The target was a DUF2203 domain-containing protein from Planctomycetota.

Target sequence: MNKPQTEFQRTFTVEEANATLPLVRAICQDLSSLSHEVVERKERLSVLLAGRDENRDDLYRQELVQIEEELELDSQRIVEYVQELRDLGVEPKGGVEGLVDFPSMMDGRVVFLCWKLDEPEVLHWHEVEEGFSGRQPLVVGSGTRQSLDGSGSESGP

Starting minibinder sequence: QSLIELEADKAIKVFKGNKDPGKGFKDFLFEFVIALKSGKIKRKKVLRDFLLKVKEKADEEVKKEIEEILKEIDQ

Structure prediction before any mutation:
Amino acid sequence: MNKPQTEFQRTFTVEEANATLPLVRAICQDLSSLSHEVVERKERLSVLLAGRDENRDDLYRQELVQIEEELELDSQRIVEYVQELRDLGVEPKGGVEGLVDFPSMMDGRVVFLCWKLDEPEVLHWHEVEEGFSGRQPLVVGSGTRQSLDGSGSESGP
Amino acid sequence: QSLIELEADKAIKVFKGNKDPGKGFKDFLFEFVIALKSGKIKRKKVLRDFLLKVKEKADEEVKKEIEEILKEIDQ
């Protein structure tokens, strides 16, 4: 049956997640670039459809067909990039921003380590049921005091 | 390319900051090794370039371990 084999088949420590970034970053860069192109193509299609007149000529029709063909190819390539990430155990969550989640174990429960393309390393996490808006900074591992001797933030009180 | 150098510098720094003398570099990168052996890495050139950059900066112990991983990539 449809057993969830996804998030719980493997989890990452912060070091394991950071060690995958050379590959994950390359995939996310391609996925993000393609996602931006898809957004632009869909916006162009929307403009063409909004300006549509029943008396459209062959050039208008040819442009619609070409954009639809390009979007179909984009969709196939997006699936391939998503599968590359999932083959590494990583969950893409936002193609345009290059956002991914790494399943992780924190205090006996699964959470997501959260990273996006413009970040140099994995430094945030969030609850499984939350998304990017609920991300929190990582602190020294639960139950230890190795790096908790201050705020991890520059603007901390 | 500069991102690959930054990542290589971080990998070396994290490994050296770990004062466990019994840990090899392959244990640090074990997820890459597992994924490579199961055929899940399609970006072999990216992984090769990263490991070569780490090798340039690594001491002899890490270089030896990287060379073993590189042999697996070439299969």

All structures and binding outcomes described here were computed predictions, not measurements.

The first step, E7M+F32M+K40M+L47Y, was far inferior to the starting binder by the score. In the parent, E7 formed a salt bridge with target R25, F32 packed against target A19 and L23, and K40 lay against target D87. The variant could not be placed reliably. Losing the charge pair or the aromatic ring may have contributed, but no mutation was isolated.

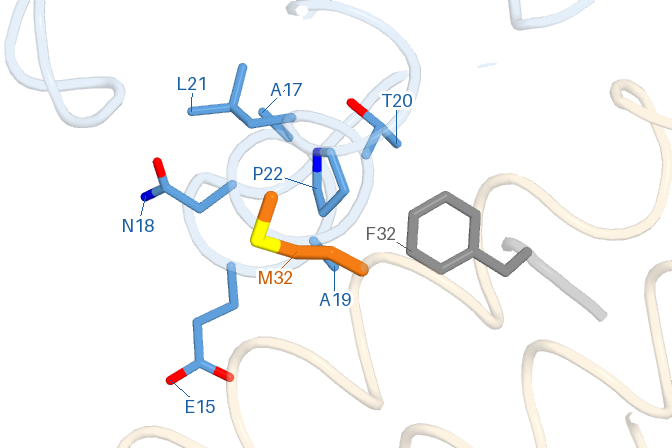
F32M laid onto the parent's pose, with the old side chain in gray, the new in orange and target residues, including N18, A19 and P22, in blue. These views use one predicted model apiece and draw its polar contacts as dashes; only those that persist from model to model count as bonds in the text.

E7R+E31D+R43H+L47A also scored far below the parent. It altered the binder's salt bridges from E7 to target R25, E31 to target R10, and R43 to target D30 and E84. No dependable pose emerged, plausibly because arginine would repel R25 and the shorter, mostly neutral histidine would pair poorly with the acids.

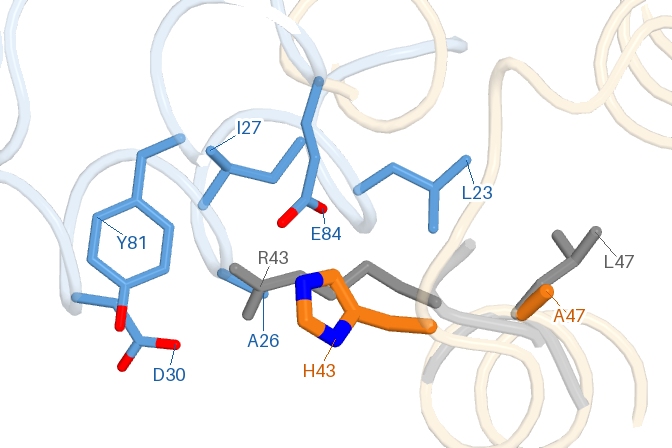
R43H and L47A on the parent's pose, with target L23, D30 and E84.

With F28A+F30L+F32W+L47E, the design was again much inferior. Binder F28 and L47 had grazed target A19 and L23, respectively, while F30 had no stable contact. Resizing the aromatic residues and adding a charge beside this nonpolar patch may explain why the binding mode became uncertain.

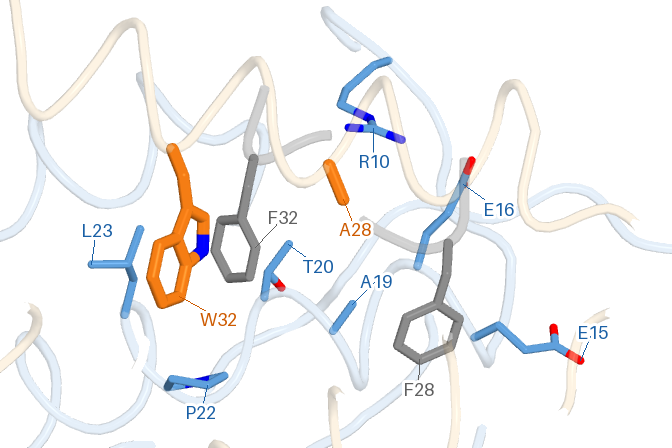
F32W and F28A with target E16, A19 and L23.

The single mutation A35L was superior by the score and became the parent. In the binder's second helix, alanine had only brushed target L88, whereas leucine lightly touched both D87 and L88. The pose shifted, costing binder K10 its hydrogen bond to the target P120 backbone and binder F32 its packing against target L23. Longer nonpolar reach may have helped, although such faint contacts did not fully explain the gain.

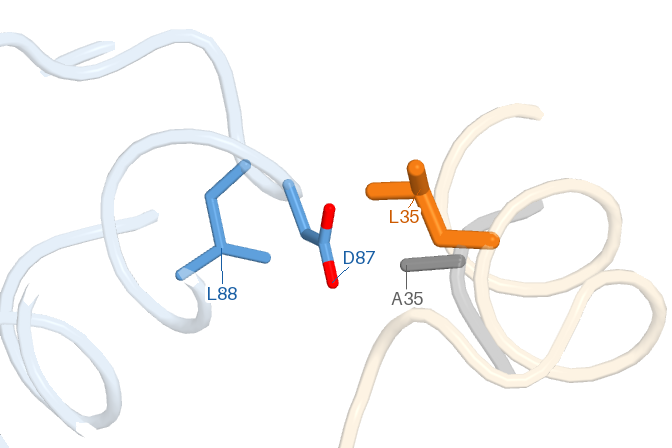
A35L with target D87 and L88.

Against this new parent, L3E+V14R+F28N+R43F was far inferior. Binder L3 had rested on target R25, V14 on target E15, and F28 on target E16 and A19. All three became polar, while the binder's loop lost the charge of R43. Either kind of change could have left the variant without a reliable pose.

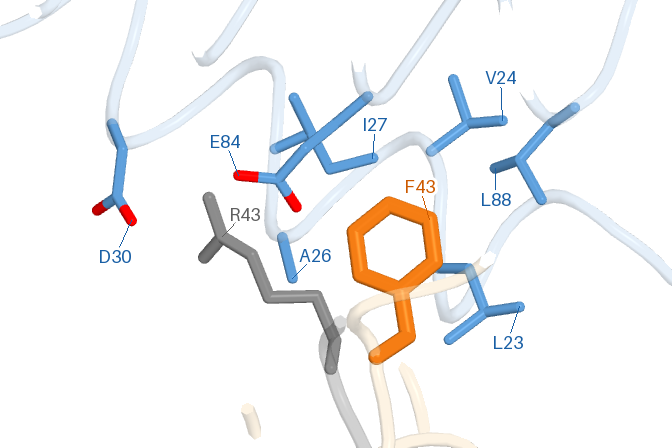
R43F on the parent's pose, with target I27, D30 and E84.

The score also fell steeply for V14L+F15S+E31D+R43V. Serine removed the ring that binder F15 had set against target A19, aspartate shortened the reach toward target R10, and valine offered no charge to target D30 and E84. The complex was too uncertain to show which mattered.

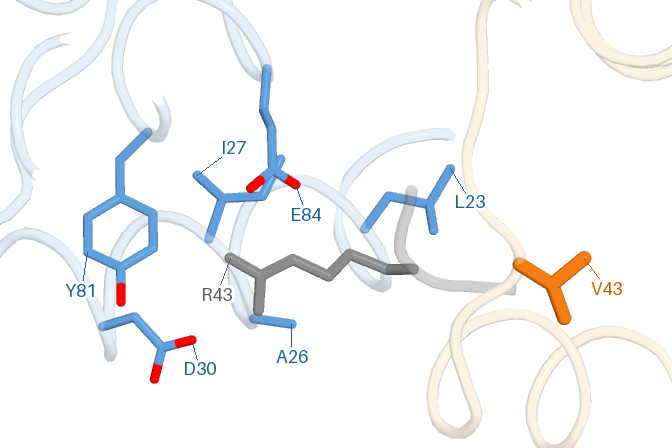
R43V on the parent's pose, with target I27, D30 and E84.

The next step, L3F+E31P+F32M+R43Q, proved greatly inferior, and no convincing complex was predicted. Proline removed the acid facing target R10 and may have distorted the binder's second helix. Glutamine, although able to form hydrogen bonds, could not reproduce the salt bridges of binder R43.

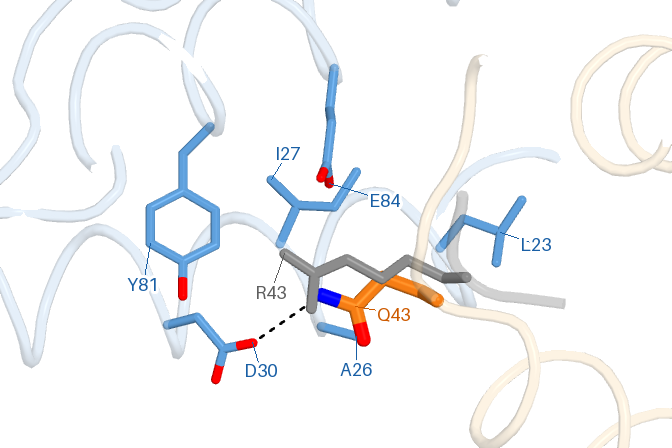
R43Q with target I27, D30 and E84.

L3D+R43T+F50Y was likewise far inferior by the score. In the parent, L3 packed against target R25, F50 against target P22, and R43 against target I27 as it reached the nearby acids. Threonine lacked both the length and the charge for that role, one possible reason the variant found no settled pose.

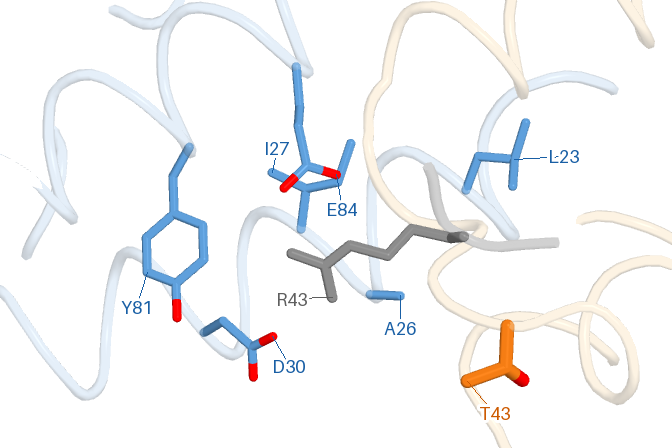
R43T on the parent's pose, with target I27, D30 and E84.

K10I+A11I+F28I was superior to the parent and was carried forward. In the binder's first helix, I10 exchanged the lysine's salt bridge with target E121 for packing against target N18 and E121. Binder I11 reached target N18 and A19, where alanine had made no lasting contact. In the second helix, I28 kept the contacts with target E16 and A19 and added E15. The pose moved, and binder L47 lost its packing against target L23. Broader packing along this target helix probably outweighed the losses, though no single isoleucine could be credited.

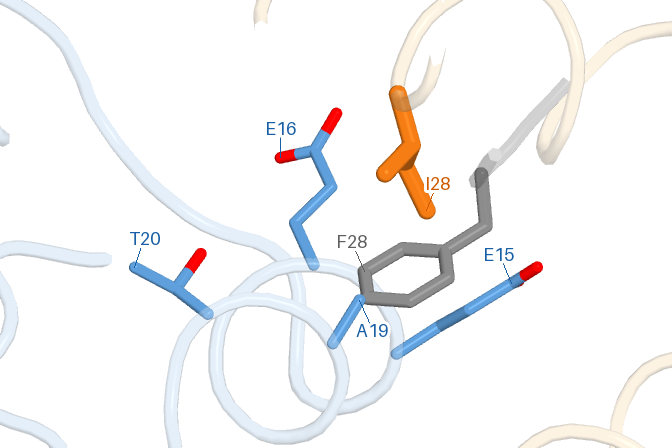
F28I with target E15, E16 and A19.

By the score, E7T+I28Y+R43A was much inferior to the updated parent. It removed the binder's charged partners for target R25, D30 and E84, and put a bulky ring where I28 had fitted against target E15, E16 and A19. Lost charge pairing or crowding could account for the absence of a trustworthy pose.

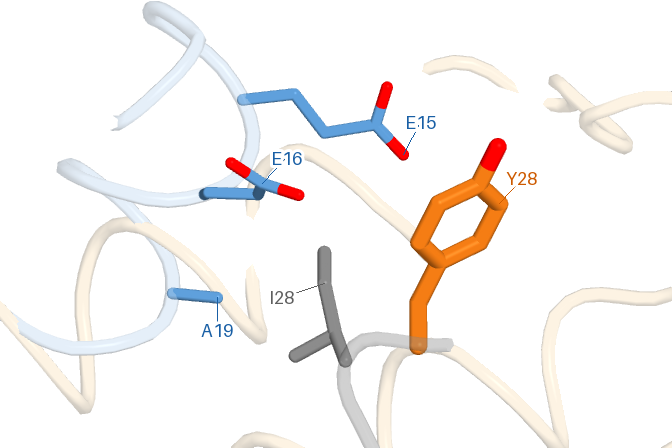
I28Y on the parent's pose, with target E15, E16 and A19.

L3I+L6R+E7D+G17D, all in the first helix, gave a superior score and became the parent. Binder I3 still packed against target R25, and D7 preserved both the salt bridge to R25 and the contact with target P22. Binder R6 packed against target P120, which leucine had only skimmed, but brought its positive charge close to R25. Binder D17 made no persistent contact, while E31 gained packing against target R10. The added packing may have offset the repulsion, but the mutations were not tested separately.

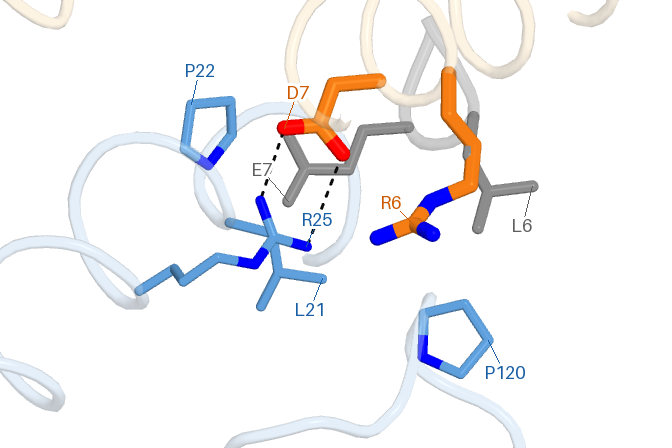
E7D and L6R with target P22, R25 and P120.

I3R+K42R+F50S was far inferior to that design and could not be positioned with confidence. Arginine at binder position 3 would have faced a like charge in target R25, and serine removed the ring covering target P22. K42R, which kept a positive charge beside target E84, was chemically milder, but its share was unknown.

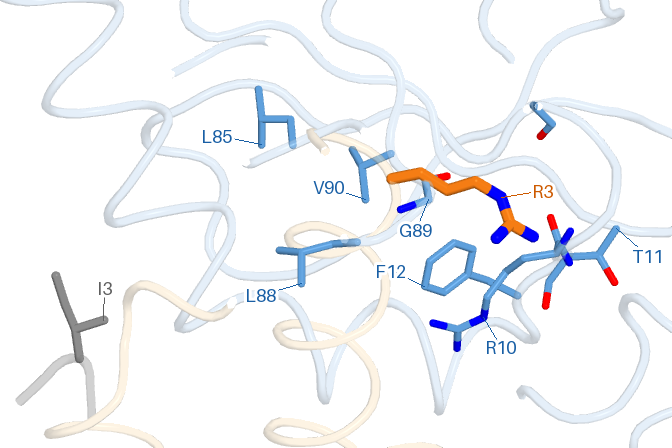
I3R on the parent's pose, with target R10, F12 and L88.

A much inferior score also followed R6M+I28V+R43F. Methionine removed the like charge near target R25, but valine offered less surface to target E16 and A19, and phenylalanine could not pair with target D30 and E84. No clear pose remained, suggesting that any relief from repulsion was outweighed.

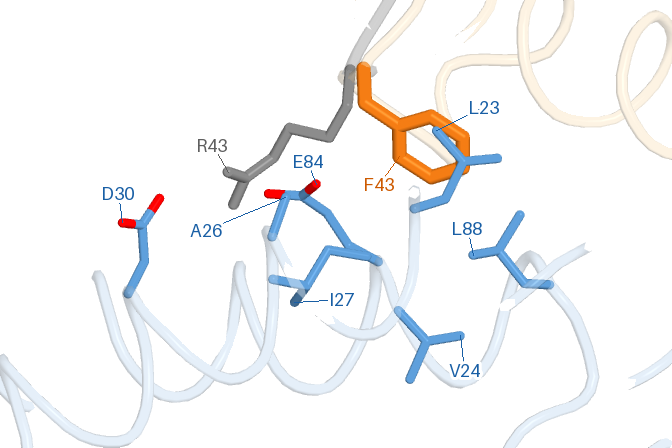
R43F on the parent's pose, with target A26, I27, D30 and E84.

I41V alone was far inferior by the score. This binder loop residue still packed against target L23 despite being one carbon smaller, and elsewhere binder E31 lost its packing against target R10. Isoleucine may have filled the space beside L23 more closely, but the contacts did not account for so large a drop.

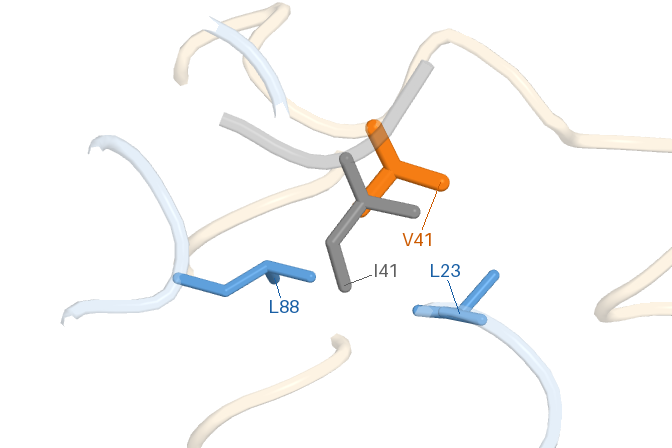
I41V with target L23 and L88.

F50Y was about level with the parent, which was retained. In the binder's third helix, tyrosine covered target P22 as phenylalanine had, suggesting that the hydroxyl was tolerated. Binder E31 lost its packing against target R10 here too, so that loss alone was unlikely to explain the I41V result. The outcome also pointed toward L3D or R43T as the liability in L3D+R43T+F50Y, although that step had a different parent.

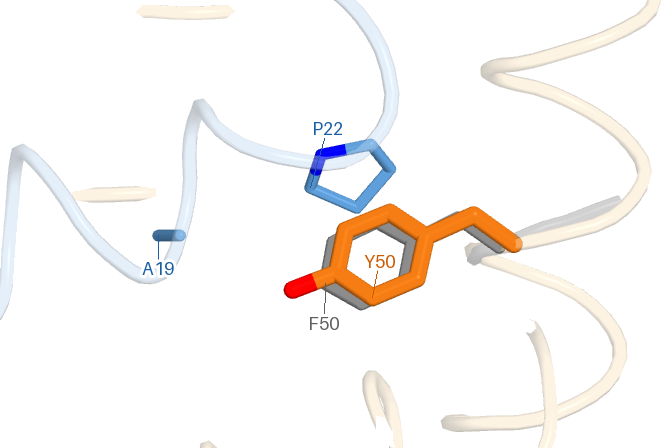
F50Y with target A19 and P22.

R6N+N18Q+K19R+R43F came out greatly inferior, with no reliable placement. Binder loop residues N18 and K19 had made no stable target contact. The likelier causes were therefore the shorter side chain facing target P120 and the removal of the salt bridges to target D30 and E84.

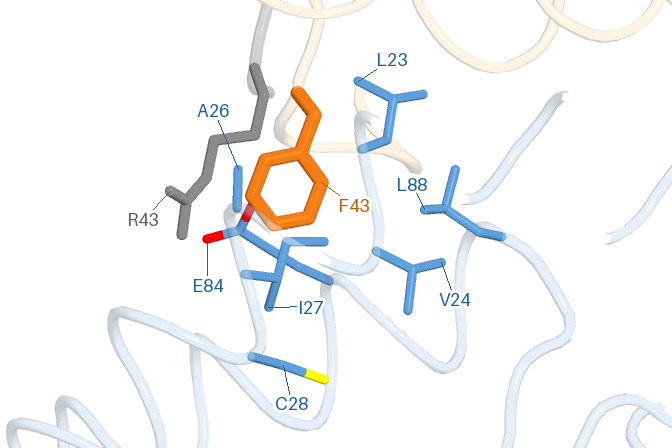
R43F on the parent's pose, with target L23, I27 and E84.

I3F+R6E+D7R+F50E was far inferior by the score as well. D7R reversed the charge that had paired with target R25, I3F and R6E changed the bulk and charge around it, and F50E replaced the ring on target P22 with an acid. The predicted pose was unreliable, and the individual effects remained unresolved.

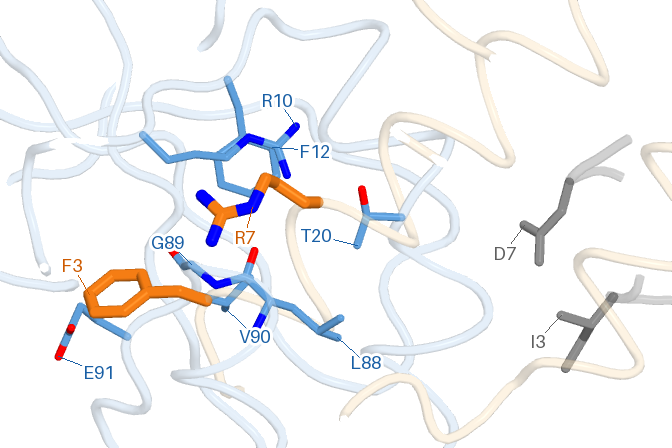
D7R and I3F on the parent's pose, with target R10, F12 and L88.

The best design combined L3I+L6R+E7D+K10I+A11I+G17D+F28I+A35L. It was far superior to the start by the score, and its interface was predicted with confidence.

Final sequence: QSIIERDADIIIKVFKDNKDPGKGFKDILFEFVILLKSGKIKRKKVLRDFLLKVKEKADEEVKKEIEEILKEIDQ

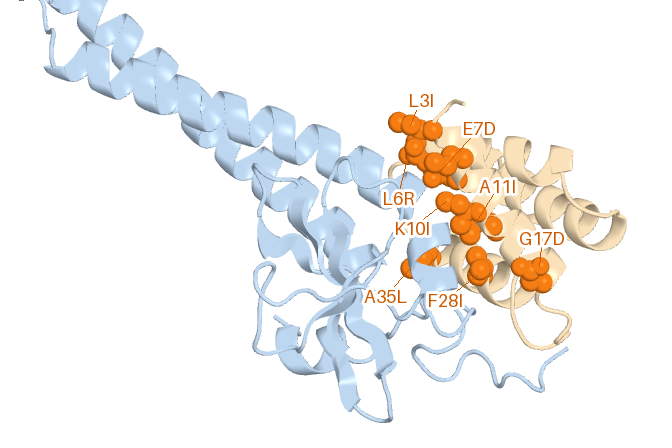
The final complex, with the target in pale blue, the binder in pale orange and side chains that differ from the start as orange spheres.

Overall, the predictions favored nonpolar packing along the target helix bearing A19, P22 and L23, flanked by salt bridges. On the binder, this meant isoleucines at 10, 11 and 28 around target N18 and A19, F32 on target A19, I41 and V46 on target L23, and phenylalanine or tyrosine at 50 over target P22. Single mutations supported leucine over alanine at 35 and isoleucine over valine at 41. The favored binders also carried an acid at 7 for target R25, glutamate at 31 for target R10, and arginine at 43 for target D30 and E84.

The predictions disfavored shortening binder I41, as well as combinations that put a charge at 3, removed the acid at 7 or stripped the ring from 50. Every variant that replaced binder R43 was far inferior, so retaining it appeared prudent for predicted binding, although it was never mutated alone.